The target is a Fis family transcriptional regulator from Burkholderiaceae.

Target sequence: MPANRKTRKPYIARSKRKDITSFLFEGNAPLDNSTRTAILTAVHAAALSISRGENVKSAWHTVVNALNIAQILCEEAGNGKVGLEVVYAAQNAMIDAAERFHATGRLVFGAGGLPAMNSGIDLFEQLIETVTKLQYTRAAGESVRRNESGKVVMVRNSGGTKRFELRAA

Starting binder sequence: VEIILPVDSDNVRVELDSDDATVTHTVKDGKVYVTLTNQKLYKLYRIRVFVDGELDNTFEVFMFESN

Co-folded model of the target and the binder:
């Protein structure tokens, strides 16, 4: 009798739960070392390219995508207020540089901008080393969804800690 | 873009810090739905949400073309 009830439970909405079940099978484990290394190598290479003024548009996107993932991880953690301050400072530096890039064609950081960006990347590295595969995959997926909804949107709550949702208009 | 957040009151006012884009809002079932349209790329927009006359949240939106 008990086994039939448990079996019945898992089969509900198989197509929709298959995506969720895939994450649950792999999601409690940490990210594997090779995946972490690939992600961090790409982000650090982008930061270096920015510092050298090389491929700055592509590198800017790479760093901002990492910061968006860090933002979402901090928001989901519920205790991420200190982390969000670091992310916001890094994002401010990236926004300032992007505005100058648009106006002048050069990605130029103001005083303290590169240190703020690097602090945000350091936070991203700490987060990716501590989160589960499920946590990272969900945050990365939400970051992509936000970009599709607003065509590369960075959306943040700068005046409070209230949680919010974002979707396409 | 649409931003959705909980509010304790239907008395909601929303302000945008620019005149080159449009913000609208509706309140339903304890949530406010704030819509920003016609925003420019490479411009930071600030949206202030007031509940019962007090500033409740400030949102910042920045777009960068991905294509």
């Amino acid at each position: 009798m008990p086994a039939n009830r448990k079996t019945r439970k898992p089969y509900i909405a198989r197509s929709k739960r298959k995506d969720i079940t895939s994450f649950l099978f792999e999601g409690n484990a940490p990210l594997d070392n090779s995946t972490r290394t690939a992600i961090l190598t790409a982000v650090h290479a982008a930061a270096l390219s920015i510092s050298r003024g090389e491929n700055v548009k592509s590198a800017w996107h790479t760093v901002v995508n990492a910061l968006n993932i860090a933002q979402i991880l901090c928001e989901e953690a519920g205790n991420g207020k200190v982390g969000l301050e670091v992310v916001y400072a890094a994002q401010n530096a990236m926004i300032d540089a992007a505005e100058r890039f648009h106006a002048t064609g050069r990605l130029v950081f103001g005083a303290g901008g590169l240190p703020a960006m690097n602090s945000g990347i350091d936070l991203f590295e700490q987060l990716i080393e501590t989160v589960t595969k499920l946590q990272y995959t969900r945050a990365a997926g939400e970051s992509v969804r936000r970009n599709e909804s607003g065509k590369v949107v960075m959306v943040r709550n700068s005046g409070g800690t209230k949680r919010f949702e974002l979707r396409a208009a | 873009v649409e931003i959705i957040l909980p509010v304790d009151s239907d008395n909601v006012r929303v302000e945008l810090d620019s005149d080159d884009a449009t913000v609208t809002h509706t309140v339903k079932d304890g949530k406010v739905y704030v819509t920003l349209t016609n925003q420019k790329l490479y411009k930071l927009y600030r949206i202030r949400v007031f509940v019962d006359g007090e500033l409740d949240n400030t949102f910042e939106v920045f777009m960068f073309e991905s294509n």

Every structure and binding outcome here is a computed prediction, not a measurement.

## Candidate 1: positions 7 and 60

The binder's V7, in a loop, only grazes target K162, while its strand residue E60 lies against target R156 and S158, forming a salt bridge and a backbone hydrogen bond with R156. True or false: changing V to Y at position 7 and E to R at position 60 improves predicted binding.

False: the candidate is predicted to do far worse, and it cannot be placed on the target with confidence. Replacing a salt bridge with two facing positive charges is a plausible cause, though the tyrosine may contribute. The starting sequence remains the working design.

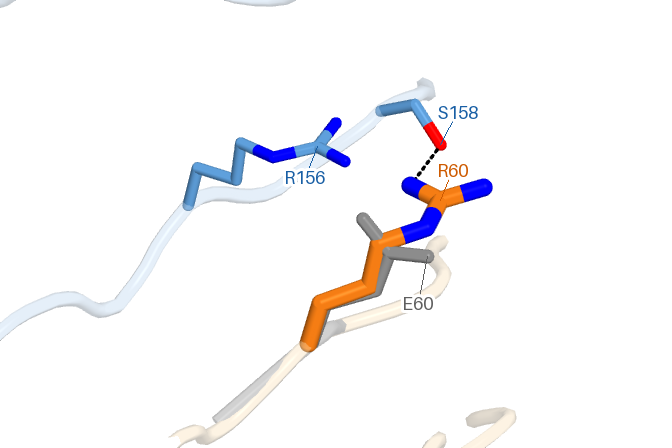
E to R at position 60, with the old side chain in gray, the new one in orange, and target R156 and S158 in blue. Dashes in these pictures mark polar contacts in a single prediction; the discussion ignores those that don't recur across predictions.

## Candidate 2: positions 14 and 62

The binder's V14 has no lasting contact with the target. Its F62, on another strand, nestles against target W60, I95 and A98 and pairs with the backbone of M154. Would you expect V to T at position 14, together with F to R at position 62, to help the binder engage?

No, the pair is predicted to hinder engagement severely, and it is dropped. No reliable bound arrangement emerges. Putting a charge into a hydrophobic patch is the likelier culprit, but this candidate cannot separate the two changes.

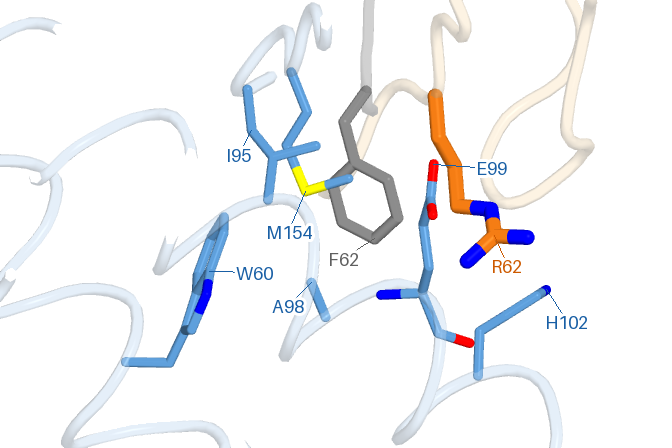
F to R at position 62, with target W60, I95, A98 and M154.

## Candidate 3: positions 2 and 60

The binder's E2, on its first strand, forms a salt bridge and a backbone hydrogen bond with target R167, much as its E60 does with target R156. If E to R at position 2 and E to G at position 60 were adopted, would they be worth keeping?

No, predicted binding declines sharply, and the binder's placement becomes uncertain. The changes remove the acidic partners of both target arginines, and glycine also tends to loosen a strand. Any of these effects could contribute.

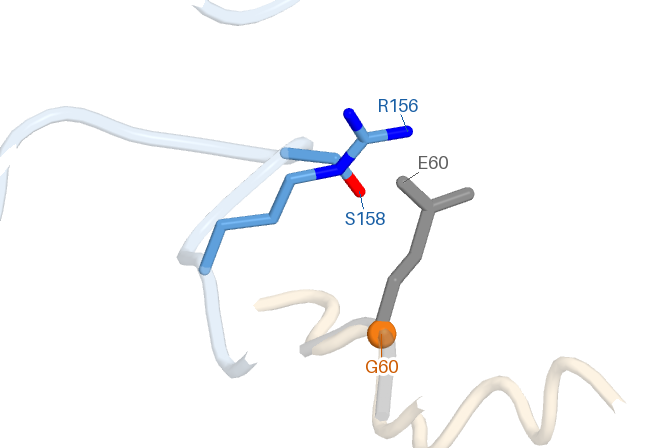
E to G at position 60, with the candidate overlaid on the working design's pose beside target R156 and S158.

## Candidate 4: position 63

The binder's M63 ends its sixth strand and rests against target K151 and V153. In which direction does M to F at position 63 push binding?

Upward, according to the prediction, so F63 enters the working design. The ring settles against target V152. Elsewhere, binder V1 also reaches that valine and binder N67 meets target H61, while binder I3 leaves target V155. The rigid ring may fit this surface better than flexible methionine does.

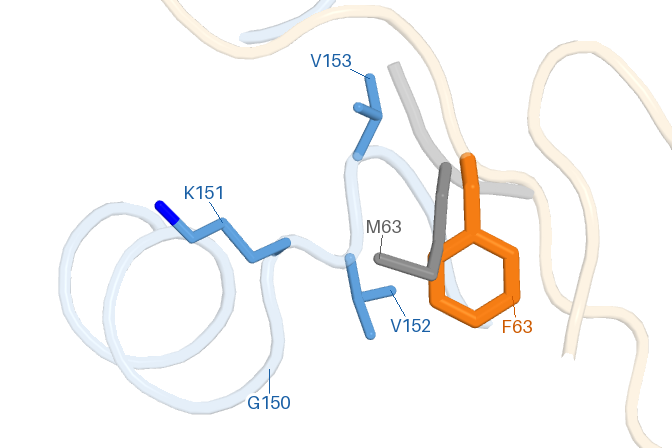
M to F at position 63, with target K151, V152 and V153.

## Candidate 5: position 59

On the same strand, the binder's F59 touches target N157 and F164. Would F to I at position 59 be likely to compromise the binder's hold?

Probably not: the modelled hold stays about the same, and F59 is retained. Isoleucine keeps the contact with target N157. Target F164 loses touch with both this position and binder I3 but gains binder L5, so a hydrophobic neighbor may be compensating.

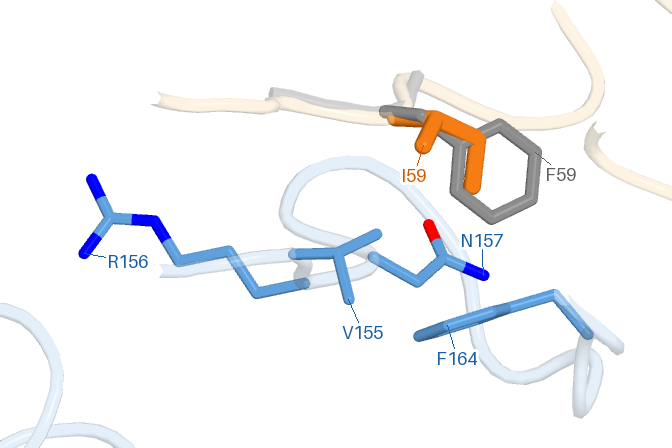
F to I at position 59, with target N157 and F164.

## Candidate 6: position 62

In the working design, F62 sits among target W60, I95, A98 and M154, and its backbone pairs with target V153 and M154. What is the likely effect of F to R at position 62 on its own?

A large loss in predicted binding, so F62 stays. Again no trustworthy complex forms, which shows that the arginine is damaging without any change at position 14. This nonpolar patch probably offers little to repay the cost of stripping water from a charged group.

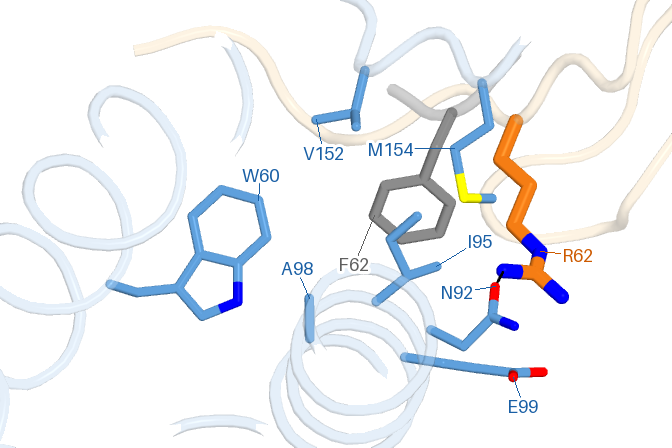
F to R at position 62, among target W60, I95, A98 and M154.

## Candidate 7: positions 57 and 66

The binder's N57, on the sixth strand, hydrogen bonds to target N157 and leans on target K162. Its S66, in the tail, just brushes target K151. True or false: a candidate with N to A at position 57 and S to P at position 66 outperforms the working design.

True, and by a wide predicted margin, so both changes are carried forward. Yet A57 scarcely reaches target N157, and P66 only skims target K57 and H61. Binder T58 and E60 gain hydrogen bonds to target N157 and S158, respectively, while T58 loses its bond to target G159 and binder P6 stops resting on target K162. Alanine may let the strand settle differently, and proline may steady the tail, but neither can be credited alone.

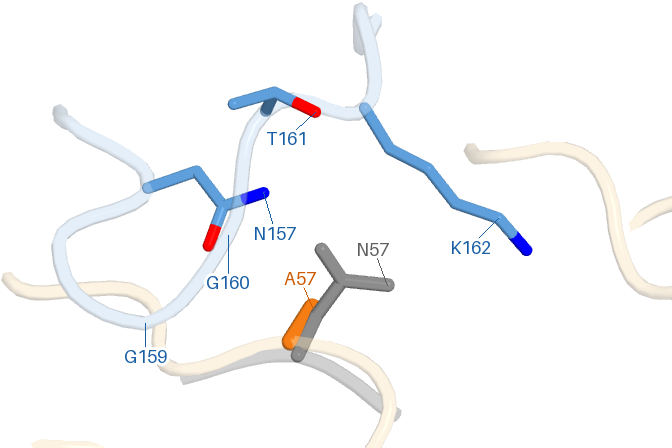
N to A at position 57, with target N157, G159 and K162.

## Candidate 8: position 2

The binder's E2 still lies along target R167, with both a salt bridge and a backbone hydrogen bond. Would you expect E to M at position 2 to help engagement?

No, predicted engagement seems unaffected, and E2 stays. Methionine gives up the salt bridge but preserves the backbone bond and side-chain contact, suggesting that the negative charge is dispensable here.

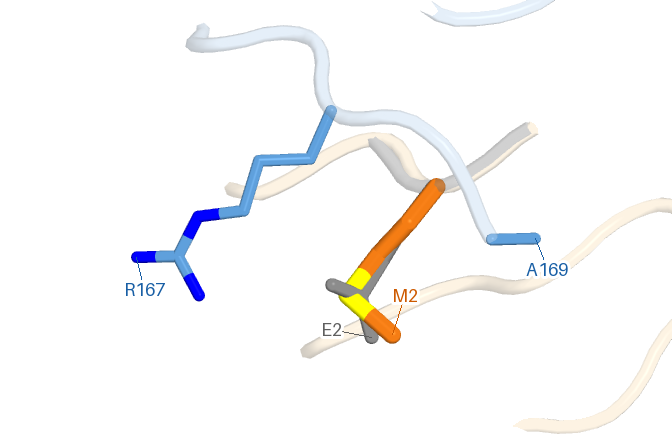
E to M at position 2, with target R167 and A169.

## Candidate 9: position 57

The binder's A57 makes only glancing contact with target N157. If A to Q at position 57 were adopted, would it be worth keeping?

No, computed binding declines with it. Glutamine hydrogen bonds to target N157 and the backbone of T161 and K162, and touches G160. However, binder T58 and E60 lose their recently gained hydrogen bonds, T58 returns to target G159, and binder D56 no longer lies against target K162. The bonding resembles that seen with asparagine, so a larger polar residue here may make its own contacts at its neighbors' expense.

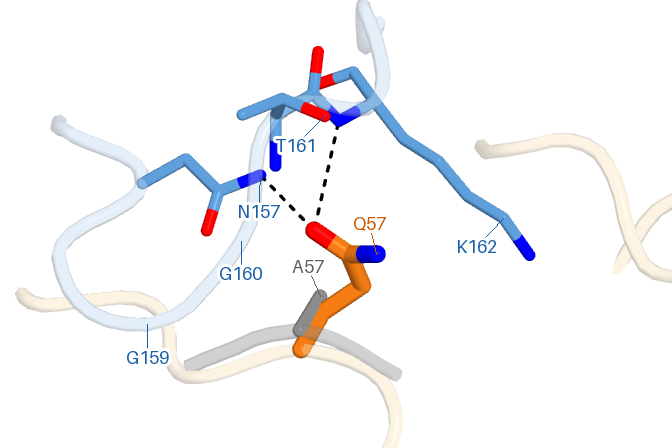
A to Q at position 57, with target N157, G160, T161 and K162.

## Candidate 10: position 64

Just past the sixth strand, the binder's F64 spreads across target K57, W60, H61, A98, F101 and V153. In which direction does F to A at position 64 push binding?

Predicted binding moves upward, and A64 joins the working design. Alanine keeps contact with target W60 and V153 and adds a backbone hydrogen bond to target K151. Removing the bulky ring may let the main chain pair more comfortably, outweighing the lost contacts.

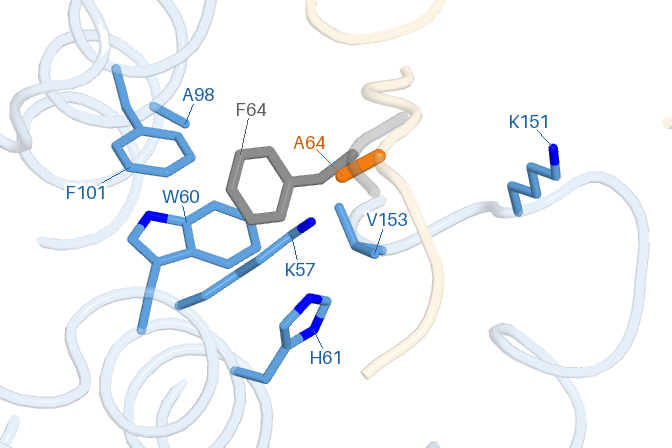
F to A at position 64, with target W60, H61, K151 and V153.

## Candidate 11: position 42

From a binder loop, Y42 rests on A98 and H102 in a target helix. Would Y to R at position 42 be likely to weaken the hold?

That is unlikely, as the predicted hold hardly moves, and Y42 is kept. Arginine loses target A98 but still touches H102 and adds a hydrogen bond to it, perhaps an even trade.

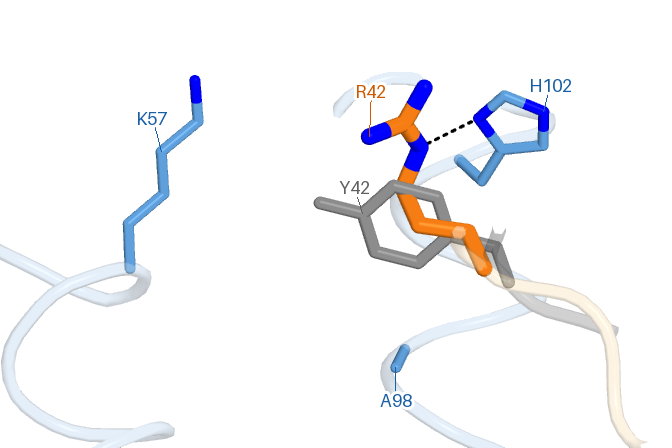
Y to R at position 42, with target A98 and H102.

## Candidate 12: position 65

In the binder's tail, E65 uses its backbone to hydrogen bond with target H61. What is the likely effect of E to R at position 65?

No real change in binding is predicted, so E65 remains. The bond survives, although arginine brings a like charge near target K151. Binder L44 gains contact with target I95 as binder Y42 leaves target A98. A contact made through the backbone probably depends little on the side chain.

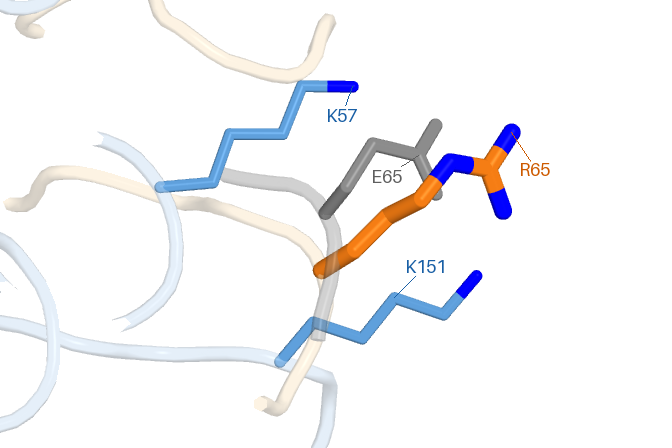
E to R at position 65, with target K57 and K151.

## Candidate 13: position 60

The binder's E60 touches target S158 and holds its salt bridge with target R156. True or false: E to K at position 60 gives better predicted binding than the working design.

False: it is expected to underperform and is set aside. Lysine keeps the backbone bond and touches both target residues, but now presents a positive charge to R156. With the other contacts preserved, the switch from attraction to repulsion is the likely reason.

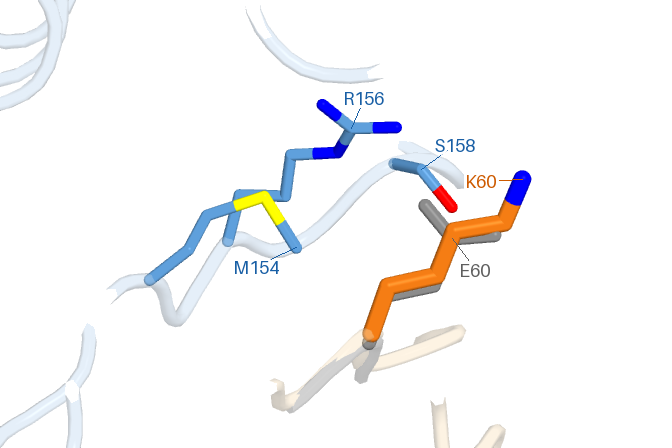
E to K at position 60, with target R156 and S158.

## Candidate 14: position 4

On the binder's first strand, I4 pairs with the backbone of target E165 and lies against E165 and R167. Would you expect I to M at position 4 to help?

No, modelled binding is much the same, and I4 stays. Methionine loses target R167 but keeps both interactions with E165, so the backbone pairing may matter more than the side chain's exact shape.

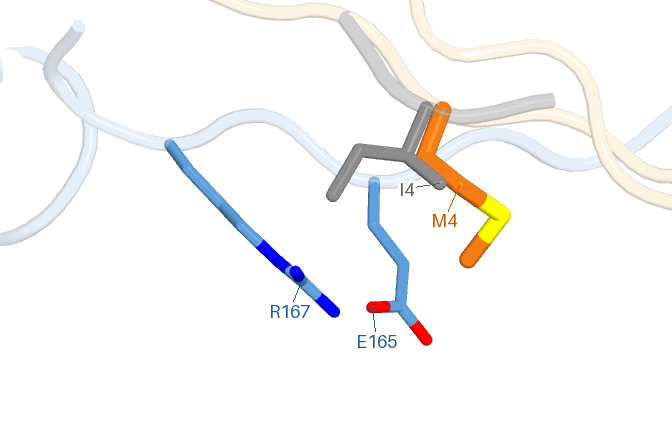
I to M at position 4, with target E165 and R167.

## Candidate 15: positions 5 and 59

The binder's L5 meets target K162 from the first strand, and its F59 meets target N157 and F164 from the sixth. Would L to E at position 5 and F to R at position 59 be worth adopting together?

No, predicted binding falls steeply. E5 hardly reaches the target. R59 touches target F164 and hydrogen bonds to N157 and the K162 backbone, while binder T58 loses its bond to target N157. Charged groups probably suit the surroundings of target F164 poorly, though each change's share is unknown.

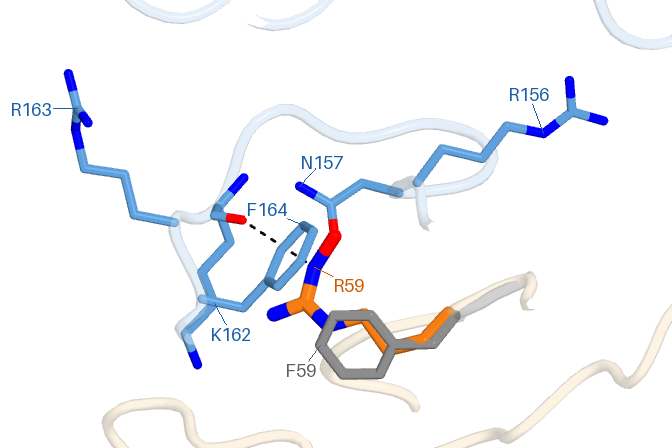
F to R at position 59, with target N157, K162 and F164.

## Candidate 16: position 56

The binder's D56, on the sixth strand, forms a salt bridge with target K162. Which way does D to R at position 56 push binding?

Downward in the prediction, so D56 is kept. Arginine merely skirts target G159 and G160, and binder P6 loses its backbone hydrogen bond to target K162. New contacts from binder I3 to target L166 and binder L44 to target I95 do not make up the difference. The aspartate may help hold the target lysine in position.

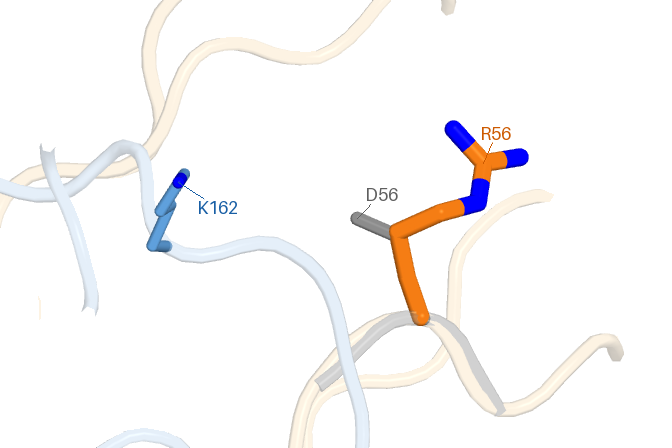
D to R at position 56, with target K162.

## Candidate 17: position 64

The binder's A64 touches target W60 and V153 and pairs with the backbone of target K151. Would A to G at position 64 be likely to compromise the hold?

Probably not: the computed hold is about equal, and A64 remains. Glycine keeps only the backbone bond, while binder Y42 loses target A98 and binder E65 loses its bond to target H61. The tie fits the idea that small size and backbone pairing matter most here.

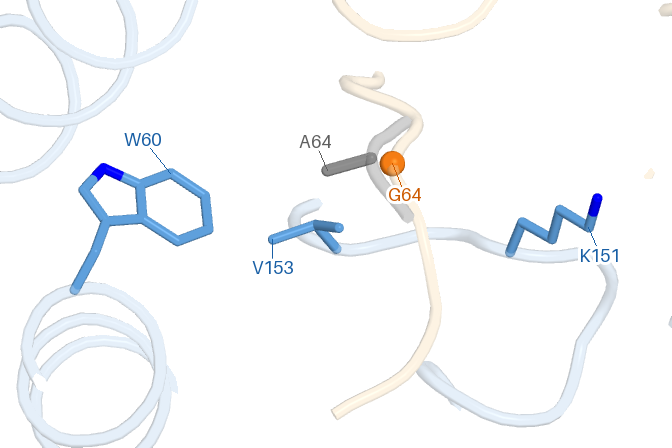
A to G at position 64, with target W60, K151 and V153.

## Candidate 18: positions 44 and 60

The binder's loop residue L44 lightly brushes target I95, E99 and M154, while its E60 has the salt bridge to target R156. What is the likely effect of L to E at position 44 combined with E to L at position 60?

A loss in predicted binding, so neither is kept. E44 takes over the salt bridge and makes a backbone hydrogen bond to target E99, while L60 still pairs with and touches target R156. Binder I3 and F63 gain contacts, but binder F62 loses its ties to target V153 and binder V1 leaves target L166. The relocated salt bridge may be a poor substitute, though either change could be responsible.

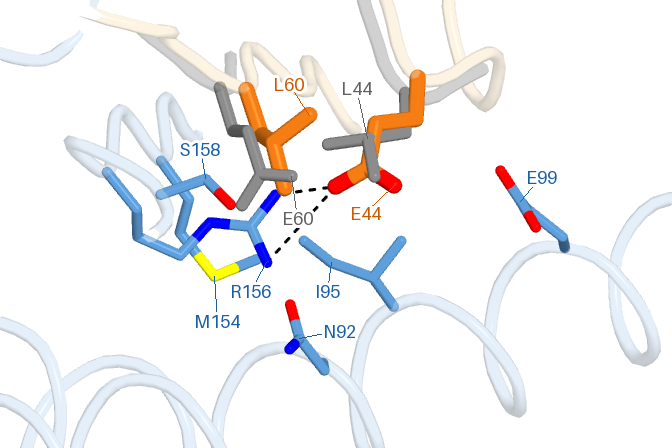
E to L at position 60 and L to E at position 44, with target I95, E99, M154 and R156.

## What the target wants

The best design overall carries M to F at position 63, N to A at position 57, S to P at position 66 and F to A at position 64. It is predicted to bind far better than the start, with a confidently modelled interface.

Final binder sequence: VEIILPVDSDNVRVELDSDDATVTHTVKDGKVYVTLTNQKLYKLYRIRVFVDGELDATFEVFFAEPN

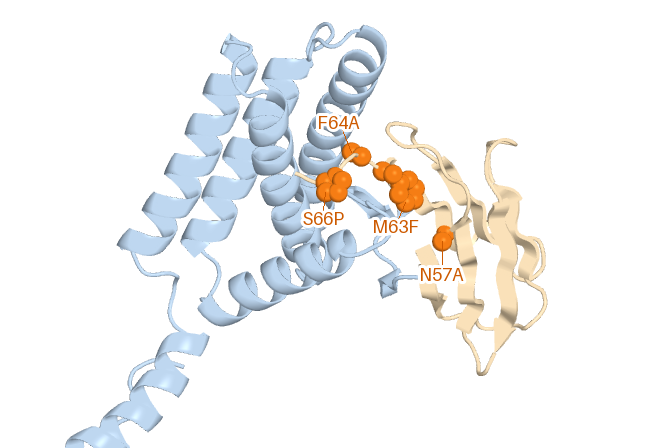
The whole final complex, with the target in pale blue, the binder in pale orange, and side chains that differ from the start as orange spheres.

The predictions favor a binder that pairs backbone to backbone with the target, using its first strand along target E165 and R167 and its sixth along target V153 to S158. On that frame they favor a large hydrophobic residue, here phenylalanine, at binder position 62 against target W60, I95 and A98. They also favor acidic residues at binder positions 60 and 56, facing target R156 and K162.

Elsewhere on the binder, they prefer phenylalanine to methionine at 63, a small residue at 64, and alanine at 57, with proline at 66 supported only in combination. Binder positions 5 and 59 fare better as a hydrophobic pair than a charged one, while 2, 4, 42 and 65 tolerate the single changes tried. The predictions argue against positive charge at 56, 60 or 62, and against bulk at 57 or 64, even when it brings more contacts.